# Nanobody substitutions against a YCII-related domain protein

The target was a YCII-related domain protein from Alphaproteobacteria.

Target sequence: MRFVCICRPVEGAGMEQFQPHLEAEVRYGWDNYKNGIFREIYFRQDVLGVVVMVEANSLEAARAAVEGFPLAKAGLVTFETIPVGPFTNWEMLFA

Starting nanobody, numbered sequentially along the chain: QVQLVESGGGLVQAGGSLRLSCAASGSNFSLDDMGWYRQAPGKERELVAAIRSSGGKTYYADSVKGRFTISRDNAKNTVYLQMNSLKPEDTAVYYCAAFPWEYLRLYWGQGTQVTVSS

The two are predicted to dock like this:
């Protein structure tokens, strides 16, 4: 199953709280990118934040994957996790 | 490429004052958190003061509270550290740091030496 996971910094967070976690954050993201759990990772261009495209067997597993980020464990970011699926209406073109 | 250039360091007597400046280029400065770190000989680099991109909220290490003031001028892409009531323990190389939220990483200047004589 595919999930769109939207990451935002918590209100009031600053560089002094983020700095101790940054190396571990990138390492965690990389490990899961290599393992295929994080399919794509993007910085948002509209507001401060990140989008992670996740492959997981359930909503609970997708949430567990992104909440494993060090910044999330420290309460410094939040994730919104949206289950998504194929746009099956393309089938209308191939009756 | 974020580039940071510090100035204003030097030798000063205990109890004196210095003002450090850091000119930033290569990012949208108004969106960056900015800070000052210092490193004394044989010690690890430590965060001294930080100022947020929005709201101007500040942070200070306990060792400098009430003596140091961080400020920013977004029109000049510059961050300042006013250091008052200086002590010999404040002797260190002071580094400007930028934290552009769109990259979630720290960028460093070259450092400026501050030496406080007793």
């Amino acid at each position: 199953m595919r999930f769109v996971c939207i990451c935002r910094p918590v209100e009031g967070a600053g560089m002094e709280q983020f700095q101790p976690h940054l190396e571990a954050e990138v390492r965690y993201g990389w490990d899961n990118y290599k393992n295929g759990i994080f399919r794509e990772i993007y910085f948002r261009q509209d507001v401060l934040g990140v989008v992670v495209m996740v492959e997981a067997n359930s909503l609970e597993a997708a949430r567990a994957a992104v909440e494993g980020f060090p910044l999330a464990k420290a309460g410094l970011v939040t994730f919104e996790t949206i289950p998504v699926g194929p746009f099956t209406n393309w089938e209308m073109l191939f009756a | 490429q974020v580039q940071l250039v510090e100035s204003g360091g030097g030798l000063v007597q205990a109890g004196g004052s210095l003002r450090l400046s850091c000119a930033a280029s290569g990012s949208n400065f108004s969106l960056d958190d900015m800070g000052w770190y210092r490193q004394a000989p044989g010690k690890e680099r430590e965060l001294v003061a930080a100022i947020r991109s929005s709201g101007g909220k500040t942070y200070y290490a306990d060792s400098v509270k009430g003596r140091f003031t961080i400020s920013r001028d977004n029109a000049k892409n510059t961050v300042y550290l006013q250091m008052n009531s200086l002590k010999p323990e404040d002797t260190a190389v002071y580094y400007c740091a930028a934290f552009p939220w769109e990259y979630l990483r720290l960028y460093w200047g070259q450092g400026t030496q501050v030496t406080v004589s007793s």

All structures and binding effects were computed rather than measured, so they remain predictions, however plausible.

## The three CDR loops

The first design changed binder arginine 52 to lysine in CDR2. The parent, here the starting nanobody, could not be placed reliably on the target, so its residues had no assignable contacts. In silico, affinity declined relative to the parent, and the placement stayed uncertain.

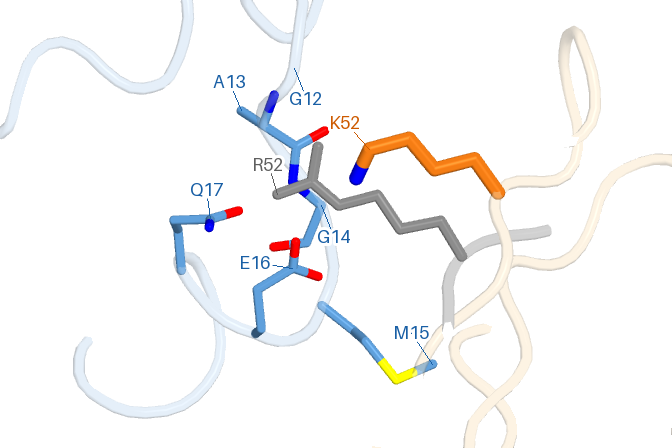
Arginine 52 to lysine near target Gly12 to Gln17, with the old side chain gray, the new one orange and target residues blue. The close-ups each come from a single predicted structure, whose polar contacts are dashed; the description keeps to bonds found in a majority of the models.

Arginine 105 to leucine removed a positive charge from CDR3 of the same parent. The substitution weakened predicted binding, with no dependable structure to show why.

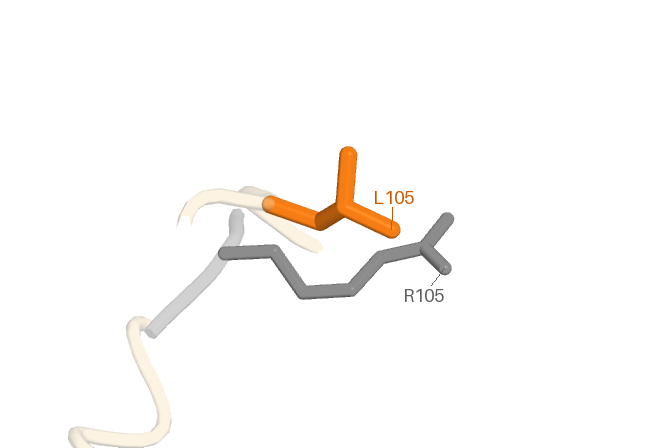
Arginine 105 to leucine, with the old binder laid onto the new pose and no target residue close enough to draw.

Aspartate 33 to phenylalanine replaced a CDR1 acid with an aromatic ring. The target was expected to be bound less well than by the parent, and no clear binding mode emerged.

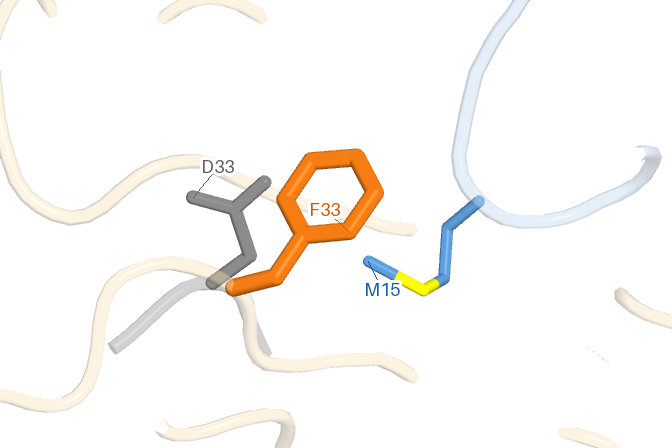
Aspartate 33 to phenylalanine near target Met15, with the old binder laid onto the new pose.

Tyrosine 103 to phenylalanine removed a hydroxyl from CDR3. The predicted advantage went to the parent, although neither structure was firm enough to reveal a role for that group.

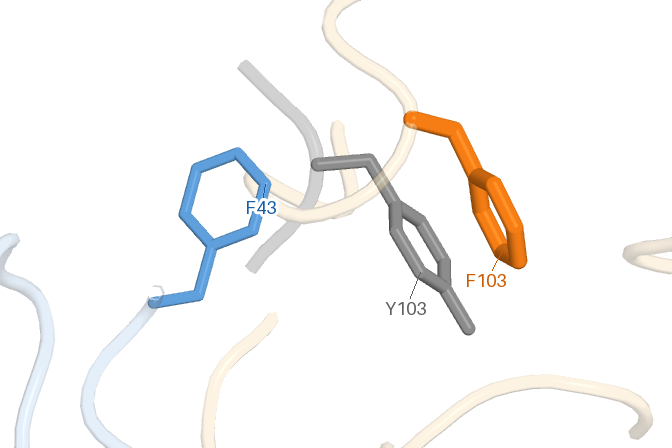
Tyrosine 103 to phenylalanine near target Phe43.

Leucine 106 to proline constrained the CDR3 backbone. This reduced computed binding, and the nanobody's position remained unresolved.

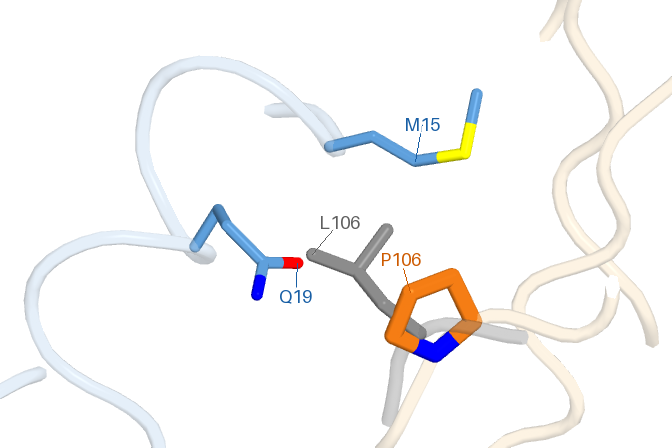
Leucine 106 to proline near target Met15 and Gln19.

Tryptophan 101 to tyrosine put a smaller aromatic residue in CDR3. Modelled affinity fell below the parent's, again without interpretable contacts.

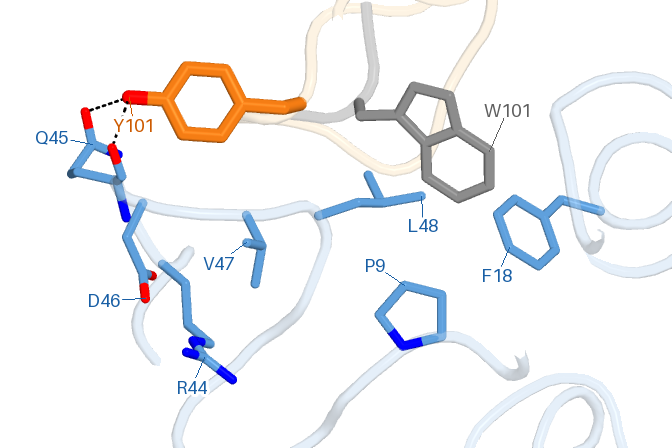
Tryptophan 101 to tyrosine near target Pro9, Phe18 and Arg44 to Leu48.

One design combined glycine 35 to arginine in CDR1 with alanine 97 to valine and leucine 104 to asparagine in CDR3. Together they weakened predicted binding. The complex stayed ill defined, and their effects could not be separated.

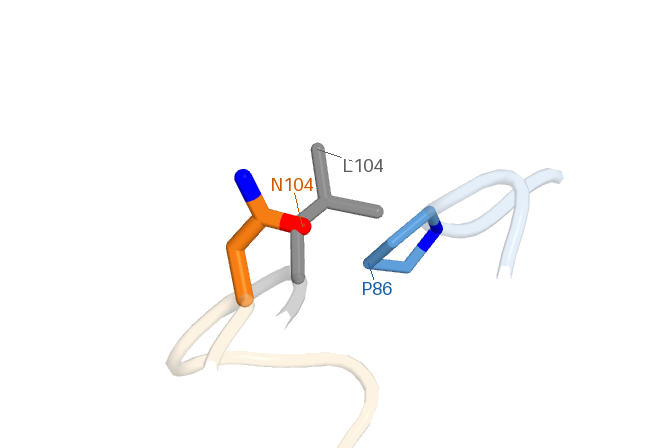
Leucine 104 to asparagine near target Pro86, with the old binder laid onto the new pose.

Glutamate 102 to arginine reversed a charge in CDR3, still in the starting sequence. The target was predicted to be bound far better, and this design became the parent. It adopted a well-defined position, with Arg102 hydrogen-bonded to target Gln45. That loop of the target also holds Arg44 and Asp46, so charge alone offered no simple explanation; the long, hydrogen-bond-donating side chain may have helped anchor CDR3.

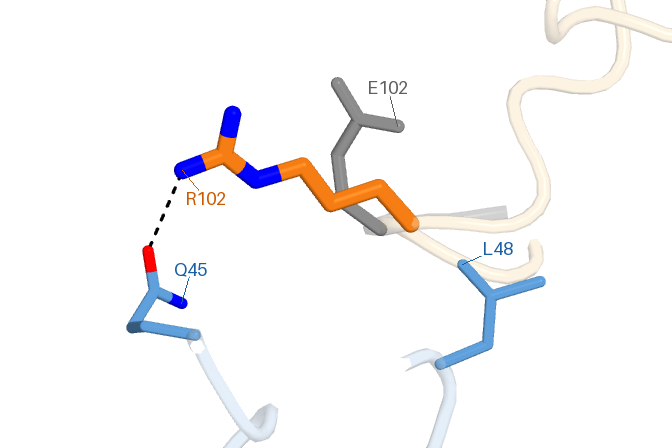
Glutamate 102 to arginine near target Gln45 and Leu48.

## The CDR2 turn

Serine 54 to aspartate altered a CDR2 residue with no consistent target contact. The parent held a large predicted advantage, and the variant could no longer be positioned reliably. An added negative charge may have been unwelcome on a loop that faced target Glu16, though no contact demonstrated this.

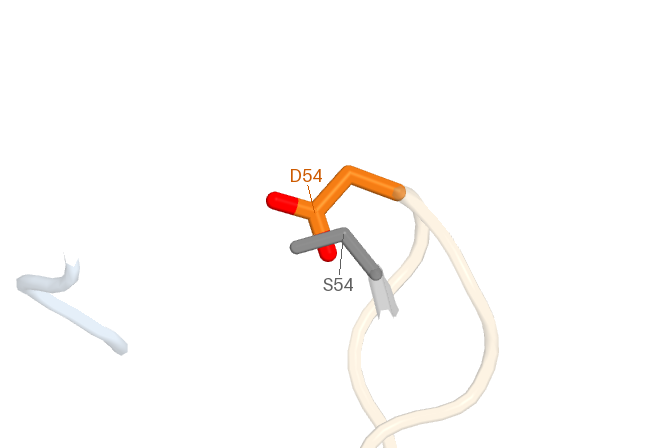
Serine 54 to aspartate, with no target residue close enough to draw.

Glycine 56 to serine changed another CDR2 residue that lacked a lasting contact. It reduced modelled binding. Ser56 also stayed clear of the target, so any cost may have come from restricting the turn's backbone.

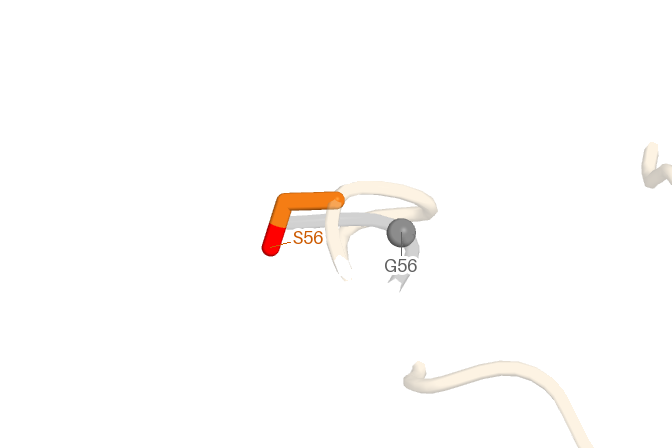
Glycine 56 to serine, with no target residue close enough to draw.

## Contacts around target Gly12 to Phe18

The next design combined aspartate 33 to glycine, tyrosine 59 to methionine and tyrosine 103 to asparagine. Asp33 had lain against target Met15 and hydrogen-bonded to its backbone, Tyr59 in CDR2 had rested on target Glu16, and Tyr103 had grazed target Phe43. In silico, affinity dropped far below the parent's, and the defined binding mode was lost. Removing a hydrogen-bonding group and two rings probably stripped away too much, but no one substitution could be blamed.

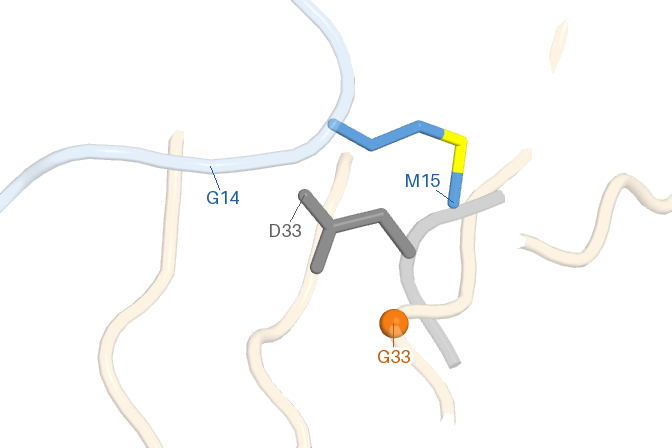
Aspartate 33 to glycine near target Gly14 and Met15.

Tryptophan 101 to tyrosine was then tested in the Arg102 parent, where the indole lay against target Pro9, Ala13, Gly14, Phe18 and Leu48. It greatly weakened predicted binding. Tyr101 instead contacted target Asp46 and Val47 and hydrogen-bonded to their backbone. Binder Arg102 gained packing on target Gln45, while binder Leu104 traded target Phe18 for Leu48. In this background, CDR3 apparently shifted, and the new bonds did not make up for leaving the largely nonpolar patch.

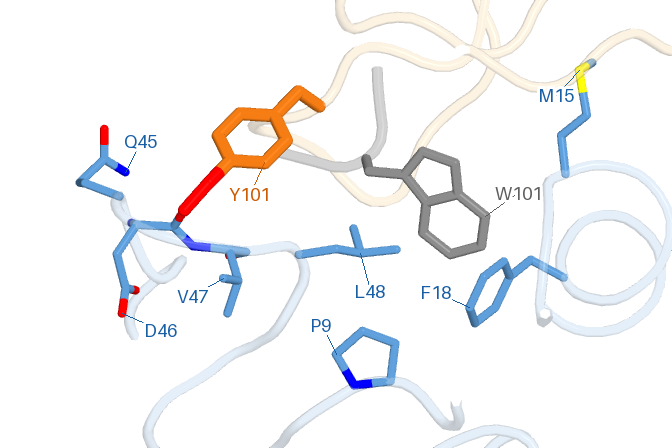
Tryptophan 101 to tyrosine near target Pro9, Met15, Phe18 and Gln45 to Leu48.

Arginine 52 to leucine, tyrosine 59 to phenylalanine and arginine 102 to tyrosine were introduced together. Arg52 had formed a salt bridge with target Glu16, hydrogen-bonded to the backbone of target Gly12 and lain against target Gly14. Tyr59 had contacted target Glu16, and Arg102 had bonded to target Gln45. The target was expected to be bound far less well than by the parent, and the placement became uncertain. Leucine could supply neither the charge nor the hydrogen bond, a plausible but unisolated part of the loss.

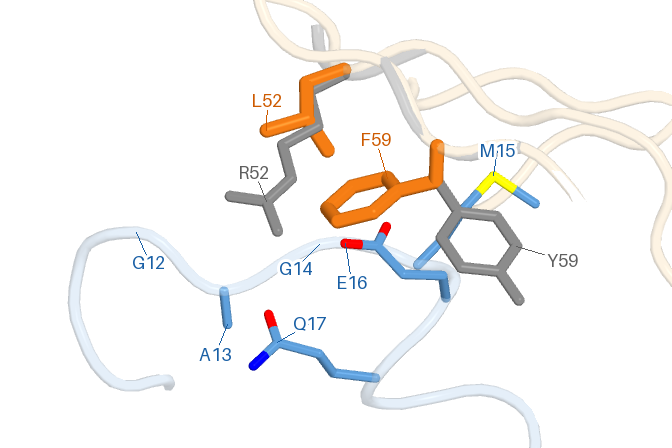
Arginine 52 to leucine and tyrosine 59 to phenylalanine near target Gly12 to Gln17, with the variant laid onto the parent's pose.

## CDR1 and the CDR2–CDR3 face

Leucine 31 to threonine replaced a CDR1 residue that had no regular contact with the target. The predicted advantage went to the variant, which became the parent. Thr31 made no persistent contact either, so the interface did not explain the gain.

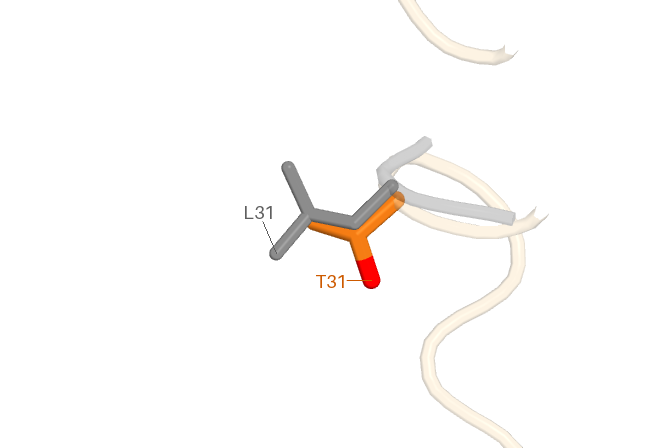
Leucine 31 to threonine, with no target residue close enough to draw.

Another design combined arginine 52 to lysine, arginine 102 to tyrosine and leucine 106 to isoleucine. In this parent, Arg52 paired with target Glu16, lay on target Gly14 and hydrogen-bonded to the backbone of target Gly12 and Ala13. Arg102 brushed target Phe43, Gln45 and Leu48, and Leu106 rested on target Gln19 and Leu22. The combination sharply reduced computed binding and left no reliable orientation. Lysine kept the charge but lacked arginine's broad hydrogen-bonding head, which may have mattered. However, both designs carrying Tyr102 had fared badly, so that substitution was also suspect.

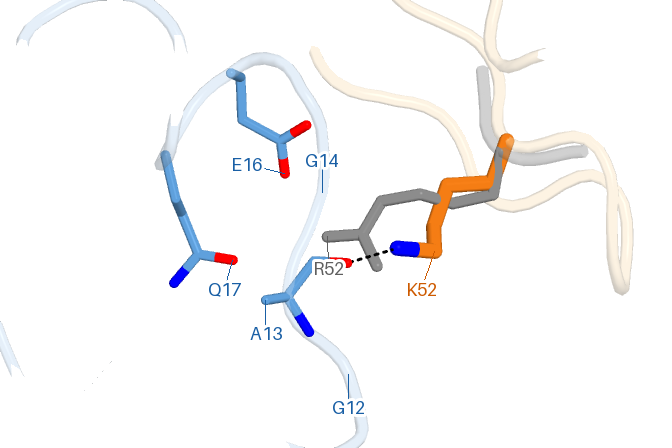
Arginine 52 to lysine near target Gly12, Ala13, Gly14, Glu16 and Gln17.

Serine 53 to proline in CDR2 was combined with proline 100 to serine and tryptophan 101 to tyrosine in CDR3. Ser53 and Pro100 had no sustained contacts, while Trp101 covered target Pro9, Ala13, Gly14, Phe18 and Leu48. Modelled affinity improved over the parent, and all three substitutions were carried forward.

Pro53 and Ser100 stayed off the target. Tyr101 now hydrogen-bonded to the backbone of target Ala13 and lay against target Gly14 and Leu48. Binder Tyr37 gained contact with target Met15, as did binder Arg102 with target Leu48. Conversely, binder Arg52 lost its bond to target Gly12, binder Leu104 left target Phe43, and binder Asp33 came close to the like-charged target Glu16. Tyr101 alone had twice lowered predicted binding, so its fit probably depended on context. Replacing the adjacent proline may have let it settle differently, but no design isolated that effect.

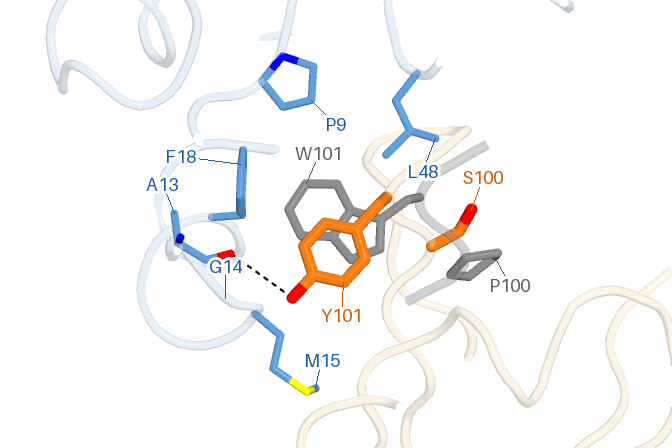
Tryptophan 101 to tyrosine and proline 100 to serine near target Pro9, Ala13, Gly14, Met15, Phe18 and Leu48.

Tyrosine 103 to isoleucine replaced a CDR3 ring that rested on target Phe43. It weakened predicted binding by a wide margin. Ile103 still contacted target Phe43, and binder Tyr101 gained contact with target Phe18, so the contacts did not account for the loss. Tyrosine's shape and hydroxyl may both have mattered, since phenylalanine had also been disfavored.

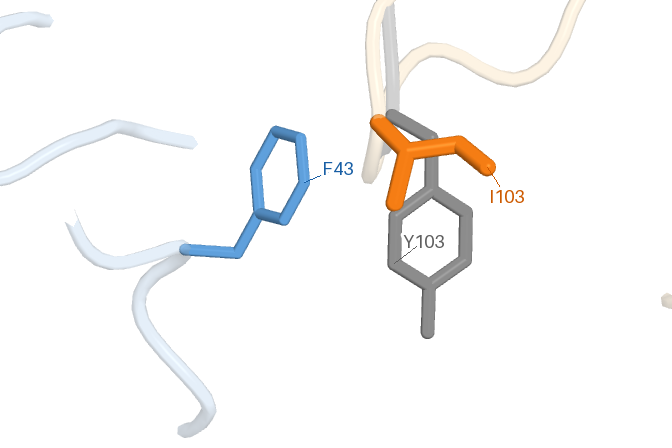
Tyrosine 103 to isoleucine near target Phe43.

## The whole interface

The best design carried leucine 31 to threonine, serine 53 to proline, proline 100 to serine, tryptophan 101 to tyrosine and glutamate 102 to arginine. It had a confidently modelled interface and was predicted to bind far better than the starting nanobody.

Final sequence: QVQLVESGGGLVQAGGSLRLSCAASGSNFSTDDMGWYRQAPGKERELVAAIRPSGGKTYYADSVKGRFTISRDNAKNTVYLQMNSLKPEDTAVYYCAAFSYRYLRLYWGQGTQVTVSS

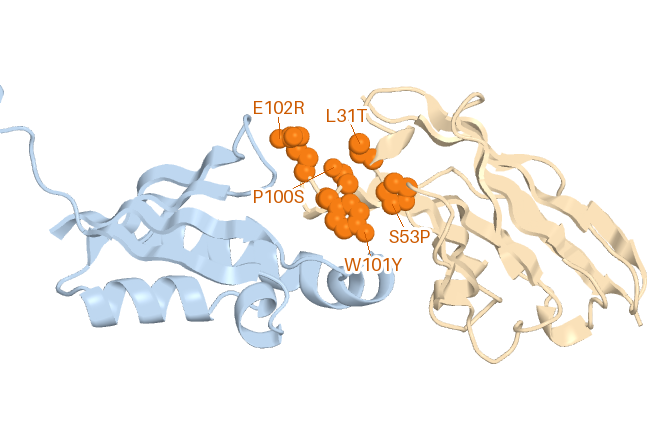
The final complex, with the target pale blue, the binder pale orange and side chains that differ from the start as orange spheres.

The predictions favored a long hydrogen-bond donor at binder position 102, where arginine gave the largest gain and ultimately reached target Leu48 and the backbone of target Arg44. They also favored arginine at 52 to pair with target Glu16, aspartate at 33 to bond to the backbone of target Met15, and tyrosine at 103 against target Phe43. Position 101 suited an aromatic residue spanning target Ala13, Gly14 and Leu48, with tyrosine preferred only in the design that also held Pro53 and Ser100.

Nonpolar and aromatic side chains covered the target's helical face. Binder Tyr37, Ala50 and Phe99 surrounded target Met15, while binder Phe99, Leu104 and Leu106 together covered target Phe18, Gln19 and Leu22. Binder Leu47 and Tyr59 flanked target Glu16. Most of these positions were never varied alone, so their roles rested on the modelled structure.

The predictions argued against glutamate at 102, isoleucine at 103, aspartate at 54, serine at 56 and combinations that removed both Arg52 and Arg102. Even binder positions away from the target mattered, with threonine favored over leucine at 31.